The target is a type II toxin-antitoxin system VapC family toxin from Acidobacteriota.

Target sequence: MILLDTHVWLWMVDDLPSLHSTVRKPIAEAADKRELFLSPISMWEISLKASRRKLDLGMPVRKWLHTAVERSRVLLAPIDVEVACECAALPTDFHGDPADRIIAATARAEGFTLVTHDKTLLQLAKRGYFRALAT

Starting nanobody, numbered sequentially: QVQLVESGGGLVQAGGSLRLSCAASGSISSRYAMGWYRQAPGKQRELVAAIQAFDYPSYADSVKGRFTISRDNAKNTVYLQMNSLKPGDTAVYYCNLLIWSRGKIANYWGQGTQVTVSS

Predicted structure:
Amino acid sequence: MILLDTHVWLWMVDDLPSLHSTVRKPIAEAADKRELFLSPISMWEISLKASRRKLDLGMPVRKWLHTAVERSRVLLAPIDVEVACECAALPTDFHGDPADRIIAATARAEGFTLVTHDKTLLQLAKRGYFRALAT
Amino acid sequence: QVQLVESGGGLVQAGGSLRLSCAASGSISSRYAMGWYRQAPGKQRELVAAIQAFDYPSYADSVKGRFTISRDNAKNTVYLQMNSLKPGDTAVYYCNLLIWSRGKIANYWGQGTQVTVSS
């Protein structure tokens, strides 16, 4: 069971060649098995970046988000009580932004393997807080 | 334990409509997706339509615009409205419930209901 961070999800949906085949394969297999997950916080991040013109989706963000969830076959892992409590249980020296904290907490709470290129998240995984697959 | 009860299959003329229902019994968390698969003789079971929490529907390309999946949360029931039916839609239709929690995933399947579309 695989959780995508926001950038990896964007790369997957846009079919960008920067997503290496060693990462593309496990993602495609997880999608086919209905074992590919996304946090709703990633939808929030994309909507916020699009509204601030830091991201050009080439279409209205509402339509893009609905299409992206369908095409990627991601299951939305809820931000529930367990995820919220895991945010507070992350180490005090981890200073990721709120979205990174929620994604990390989701990976811990559900036992997902996080696919990310973010060095801060990868270091947290090296410390044993969750499993990761580097892009 | 969760049980799935399907209904609404049958024989229909091409161009006709059917509505499938799937009622889930038992306790279901908010970590789920429900959907419909179909299997024709000699073919692999294929996903037809699925819906997850917060009503994110998805469809196979072969049924887009003809089939509509919907959910009644109060009854734990998922519906598949099948319009403009074609002989190629003939299959056994299976309800599926996918549940995940804390590193585990479980799939529950209905008994299947036959849909037959005559020309």
């Amino acid at each position: 069971m695989i959780l995508l961070d926001t950038h990896v999800w964007l790369w997957m949906v846009d079919d960008l060649p920067s997503l290496h085949s060693t990462v593309r394969k496990p993602i495609a297999e997880a999608a086919d098995k209905r074992e590919l997950f996304l946090s709703p916080i990633s939808m929030w991040e994309i909507s916020l970046k699009a509204s601030r013109r830091k991201l050009d989706l080439g279409m209205p963000v509402r339509k893009w988000l609905h299409t992206a969830v369908e095409r990627s076959r991601v299951l939305l892992a809820p931000i529930d009580v367990e995820v919220a409590c895991e945010c507070a249980a992350l180490p005090t020296d981890f200073h990721g932004d709120p979205a990174d904290r929620i994604i990390a907490a989701t990976a811990r709470a559900e036992g997902f393997t996080l696919v990310t290129h973010d060095k801060t998240l990868l270091q947290l995984a090296k410390r044993g807080y969750f499993r990761a697959l580097a892009t | 334990q969760v049980q799935l009860v399907e209904s609404g299959g049958g024989l229909v003329q091409a161009g006709g409509s059917l509505r499938l229902s799937c009622a889930a019994s038992g306790s279901i968390s908010s970590r789920y997706a429900m959907g419909w698969y179909r299997q024709a003789p000699g073919k692999q079971r294929e996903l037809v339509a699925a819906i997850q929490a917060f009503d994110y529907p998805s469809y196979a390309d072969s049924v887009k615009g003809r089939f509509t999946i919907s959910r009644d949360n109060a009854k734990n029931t998922v519906y598949l409205q099948m319009n403009s039916l074609k002989p190629g839609d003939t299959a056994v239709y299976y309800c599926n419930l996918l549940i995940w929690s804390r590193g585990k995933i479980a799939n529950y399947w209905g008994q299947g209901t036959q849909v037959t579309v005559s020309s």

All structures and binding effects here are computed predictions, not measurements.

## Design 1: R102G

The R102G variant's predicted binding underperforms the starting nanobody. In CDR3, R102 only brushes target E82, A109 and E110, and glycine keeps just a faint contact with E110. Losing a positive charge near two glutamates may explain the cost.

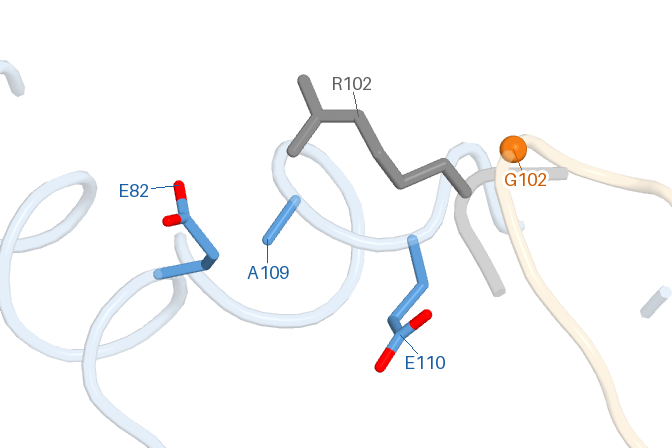
R102G near target E82, A109 and E110, with the old side chain in gray, the new in orange and target residues in blue. The close-ups each come from a single predicted structure, whose polar contacts are dashed; the description keeps to bonds found in a majority of the models.

## Design 2: G103W

Per the model, G103W probably impairs recognition of the target. G103, in CDR3, makes a backbone-to-backbone hydrogen bond with target E110. Tryptophan loses it and rests against target G111, while binder R102 settles against E110. That bond may need a loop shape that glycine adopts most easily.

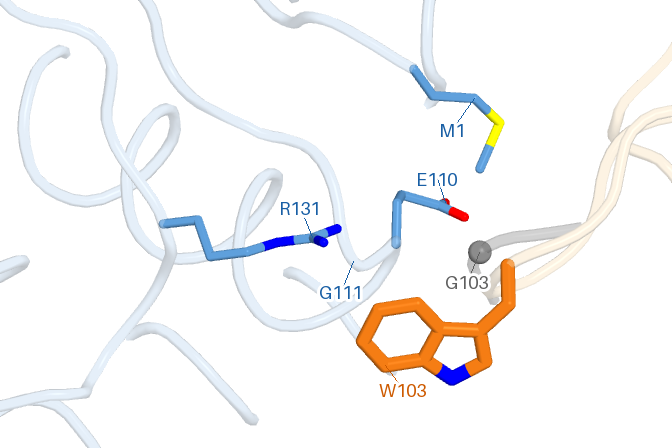
G103W with target M1, E110 and G111.

## Design 3: F54G

Variant F54G shows a predicted gain in affinity and becomes the current lead. Neither residue at this CDR2 position has a steady target contact, so direct contacts don't explain the gain.

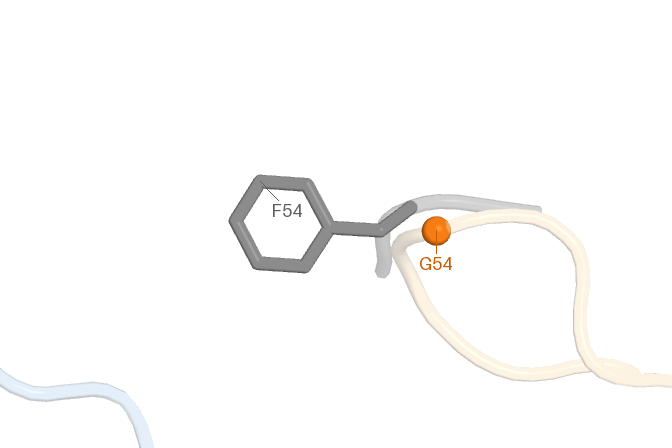
F54G, with no target residue close enough to draw.

## Design 4: A50V/Y56F/S58T/I105L

Modelled binding of A50V/Y56F/S58T/I105L parallels the current lead, and the changes are not kept. In CDR2, position 50 still grazes target R34, F56 adds target M43 to the tyrosine's contacts with H66, V69 and L76, and T58 sits more snugly against target E70. In CDR3, leucine covers target M1 and E35 as isoleucine did.

Binder Y59 gains a backbone hydrogen bond to target E70, while binder R102 loses the one it makes to target E110 in the current lead. These conservative swaps seem to trade evenly.

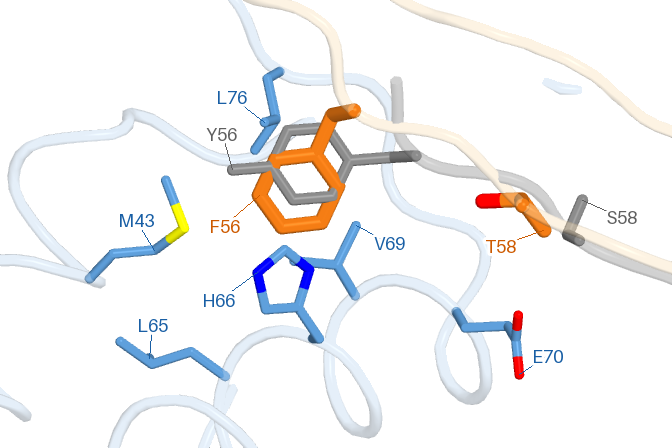
Y56F and S58T with target M43, H66, V69, E70 and L76.

## Design 5: R31Q/Q52D/Y56R

According to the model, R31Q/Q52D/Y56R probably impairs recognition severely. No reliable bound arrangement emerges, so only the old contacts offer clues. R31, in CDR1, forms salt bridges with target D80 and E110, Q52 hydrogen-bonds to the backbone of target V74 and L76, and Y56 covers a largely nonpolar patch. Removing the first charge and putting charges at the other two sites could each hurt.

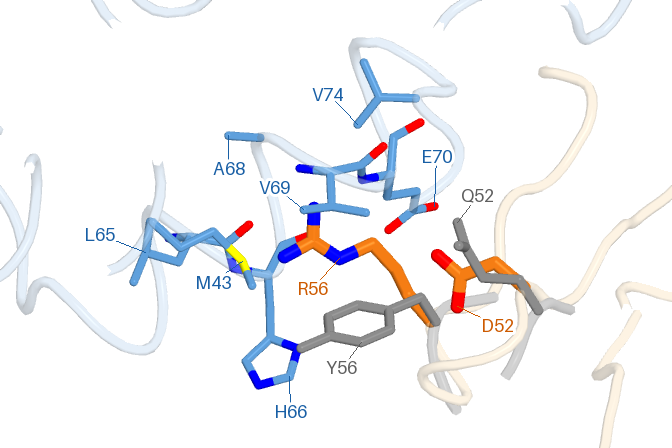
Y56R and Q52D laid onto the earlier design's pose, near target H66, V69, E70 and V74.

## Design 6: S101D

For S101D, the prediction is a loss in affinity. The CDR3 serine lightly touches target E110, and aspartate puts a negative charge beside that glutamate. Repulsion is the likely cause: even a marginal contact can be sensitive to charge.

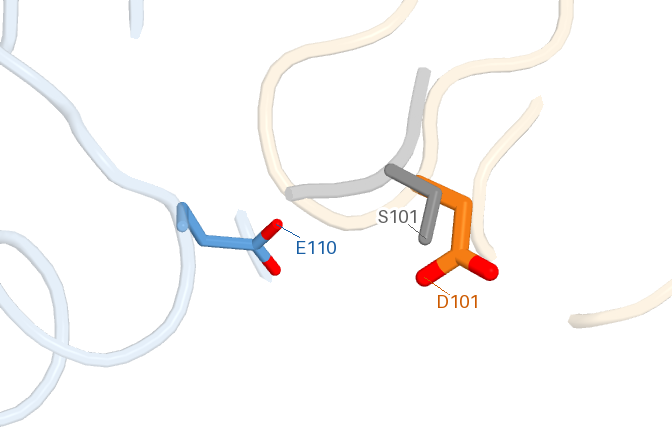
S101D beside target E110.

## Design 7: R31E/P57K/L98F/G103F

Predicted binding of R31E/P57K/L98F/G103F falls far below the current lead. E31 still lies against target P78 but loses the salt bridges to D80 and E110, and F103 loses glycine's backbone bond. Binder K64 also gives up its salt bridge to target E70, and binder R102 its bond to target E110.

New contacts appear, including a backbone hydrogen bond from K57 to target E70 and packing of F98 against target L75 as well as R34. I suspect the losses around E110 outweigh them, though no change is isolated.

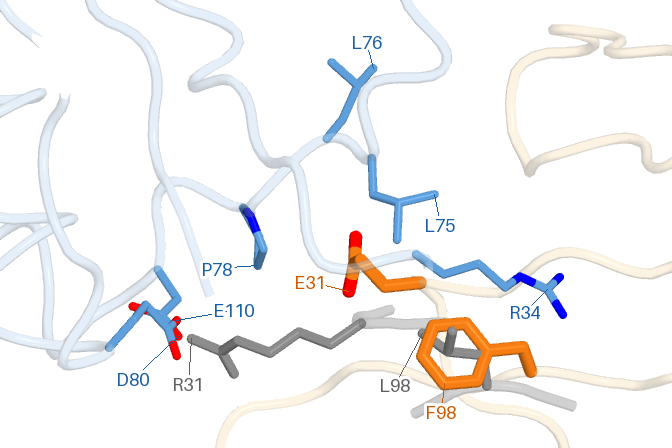
R31E and L98F with target R34, L75, P78, D80 and E110.

## Design 8: Y56R/S58E/G103P

Per the model, Y56R/S58E/G103P probably weakens recognition greatly, and the binder cannot be placed with confidence. Arginine replaces the ring lying on target H66, V69 and L76, glutamate replaces a serine near target E70, and proline constrains the backbone that bonded to target E110. Their separate costs are unknown.

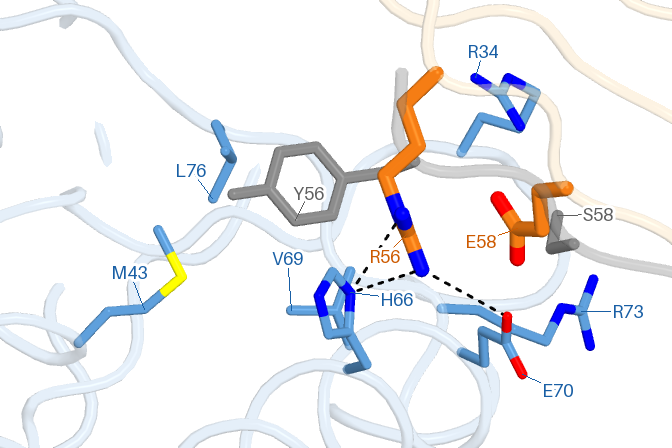
Y56R and S58E with target H66, V69, E70, R73 and L76.

## Design 9: Y56F/Y59F/L98I/G103V

Variant Y56F/Y59F/L98I/G103V shows a large computed loss in affinity. F56 keeps the ring's contacts, F59 gains a backbone hydrogen bond to target E70, and I98 still meets target R34. However, V103 has no steady contact, and binder positions 102 and 103 both lose their backbone bonds to target E110. Given design 2, G103V is the natural suspect, but the others may contribute.

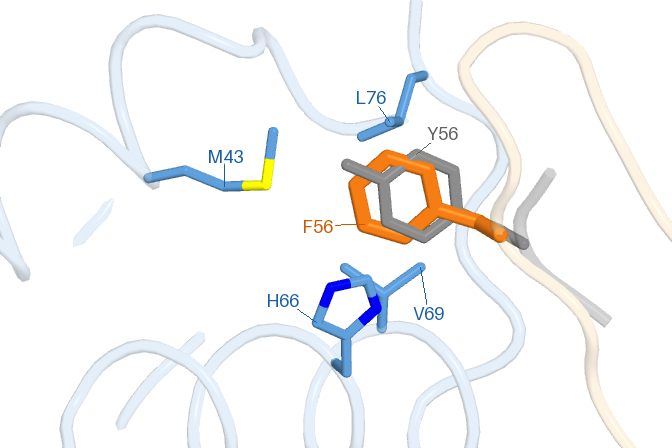
Y56F with target M43, H66, V69 and L76.

## Design 10: P57A/W100F/S101Y/I105Y

The P57A/W100F/S101Y/I105Y variant's expected binding underperforms the current lead by a wide margin. F100 meets target F37 and L75 as tryptophan did, with a smaller ring, and Y101 only skims target E110. A57 gains a backbone hydrogen bond to target E70, and Y105 bonds to the backbone of target R34.

Binder R102 gains salt bridges to target D80 and E110, while binder K64 loses its bridge to target E70. With so much retained or gained, the contacts don't account for the drop.

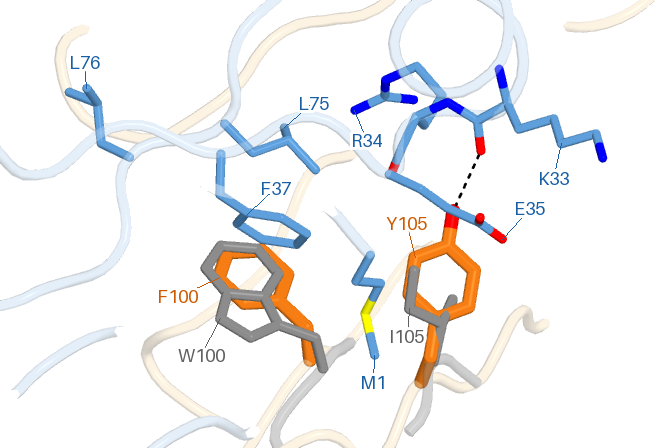
W100F and I105Y with target M1, R34, E35, F37 and L75.

## Design 11: I105F

In the model, I105F probably impairs recognition severely. Phenylalanine touches target M1 and E35 just as isoleucine did, and the only contact lost is between binder Y56 and target H66. That hardly explains so large an effect. Since leucine is tolerated in design 4 and tyrosine accompanies the drop in design 10, the site may fit an aliphatic chain better than a ring.

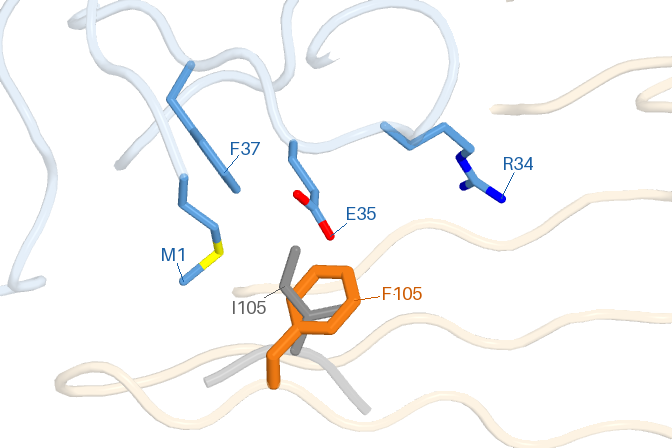
I105F with target M1, R34, E35 and F37.

## Design 12: S30R

Variant S30R gives essentially no change in predicted affinity and is not kept. Serine and arginine alike only graze target P78, and the added CDR1 charge finds no salt-bridge partner.

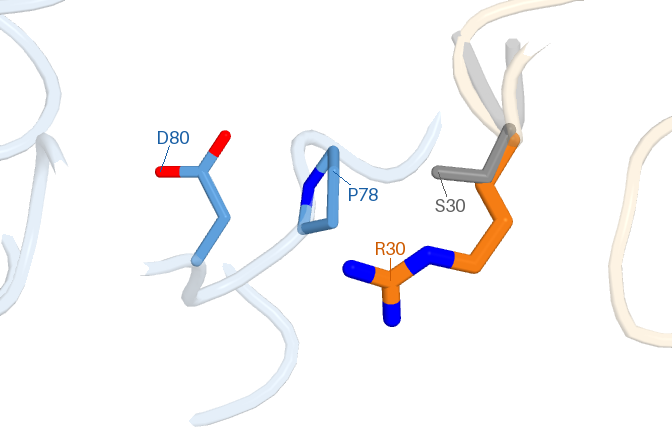
S30R near target P78 and D80.

## Design 13: Y56E/W100I/R102L/I105L

Computed binding of Y56E/W100I/R102L/I105L trails far behind the current lead, with no dependable bound structure. The design removes the rings that cover target V69 and L76 on one side and F37 and L75 on the other, along with the arginine near target E110. Any of these could matter, while I105L looks less suspect after design 4.

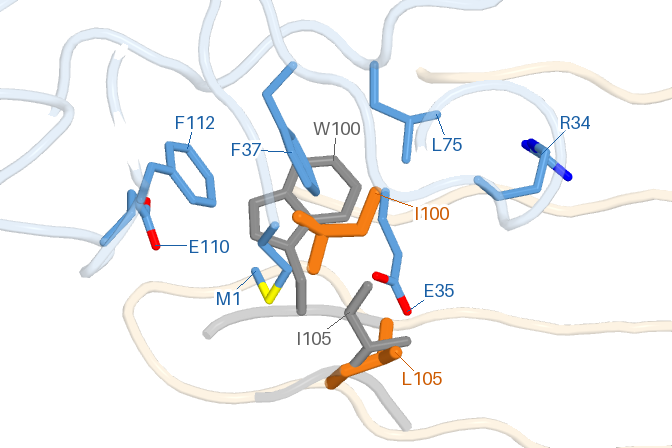
W100I and I105L laid onto the earlier design's pose, near target M1, E35, F37 and L75.

## Design 14: Y32H/P57T/S58D

Per the model, Y32H/P57T/S58D probably enhances recognition, and this becomes the current lead. P57 and S58 had only glancing contact with target E70. Now T57 hydrogen-bonds to it through both backbone and side chain, using donors that proline lacks, and D58 forms a salt bridge with target R73. Binder Y56 also gains contact with E70, though binder K64 loses its bridge there.

Position 32, in CDR1, has no steady contact either way. The CDR2 pair is thus the plausible source of the gain, although neither change is tested alone.

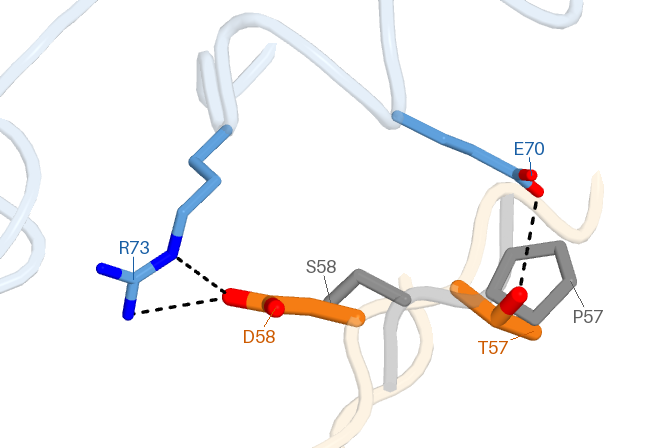
S58D and P57T with target E70 and R73.

## Design 15: H32Y/A33V/D58S

Variant H32Y/A33V/D58S shows a modelled loss in affinity. Y32 makes no steady contact, and V33 packs more closely than alanine against target R34 and L75. But S58 gives up the salt bridge to target R73, binder T57 loses its backbone bond to target E70, and binder R31 loses packing against target E110. This supports a role for D58 without proving it.

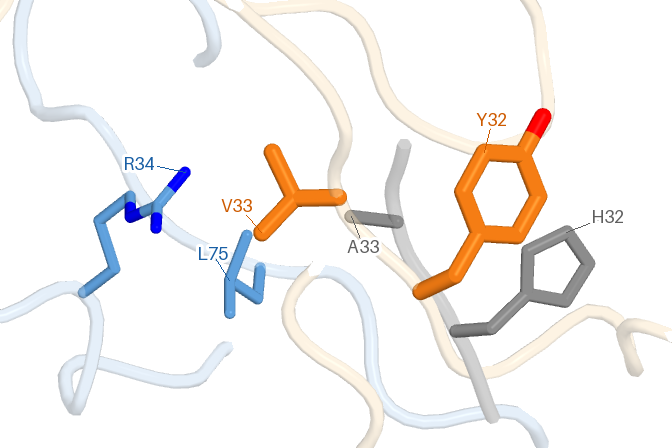
A33V and H32Y with target R34 and L75.

## Design 16: A53K/D55G/Y56F/N107H

The A53K/D55G/Y56F/N107H variant's predicted binding outperforms the current lead, and all four changes are kept. In CDR2, K53 loses alanine's faint touch on target L76, G55 still grazes target E70, and F56 keeps the tyrosine's contacts with target H66, V69, E70 and L76. Position 107, in CDR3, has no steady contact, and binder Y37 and N96 lose hydrogen bonds to target R34.

The contacts don't explain the gain, though removing D55 might ease repulsion from E70.

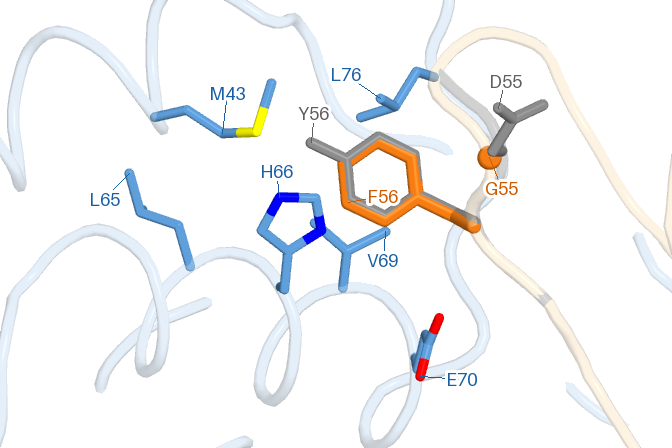
Y56F and D55G with target H66, V69, E70 and L76.

## What this target wants

The best design overall is design 16, which carries Y32H/A53K/F54G/D55G/Y56F/P57T/S58D/N107H. It is predicted to bind far better than the start, with a confidently modelled interface.

Final sequence: QVQLVESGGGLVQAGGSLRLSCAASGSISSRHAMGWYRQAPGKQRELVAAIQKGGFTDYADSVKGRFTISRDNAKNTVYLQMNSLKPGDTAVYYCNLLIWSRGKIAHYWGQGTQVTVSS

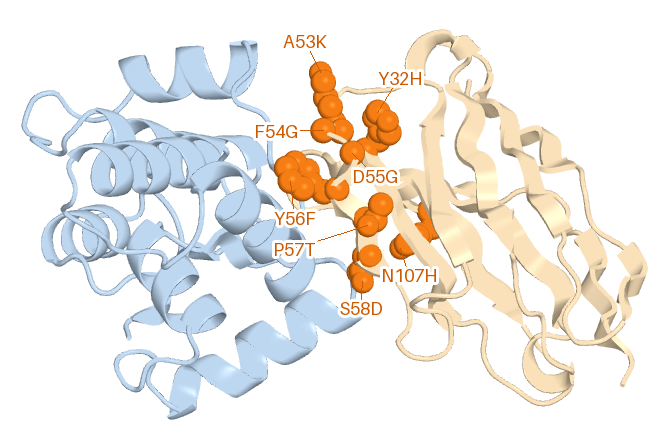
The whole final complex, with the target in pale blue, the binder in pale orange and side chains that differ from the start as orange spheres.

The predictions favor positive charge facing the target's acidic patch: binder R31 pairs with target D80 and E110, and binder R102 with target E82. In CDR2, they favor Q52 bonding to the backbone of target V74 and L76, an aromatic ring at 56 over target V69 and L76, a hydrogen-bond donor such as T57 for target E70, and D58 opposite target R73. In CDR3, they favor L98 against target R34, W100 on target F37 and L75, glycine at 103 for the backbone bond to target E110, and an aliphatic residue at 105 beside target M1 and E35.

The single changes argue most directly against an acid at binder position 101, glycine at 102, a bulky residue at 103 and a ring at 105. Combined changes suggest, less firmly, that you should also avoid removing the positive charge at 31, putting a charge at 56 or shrinking W100.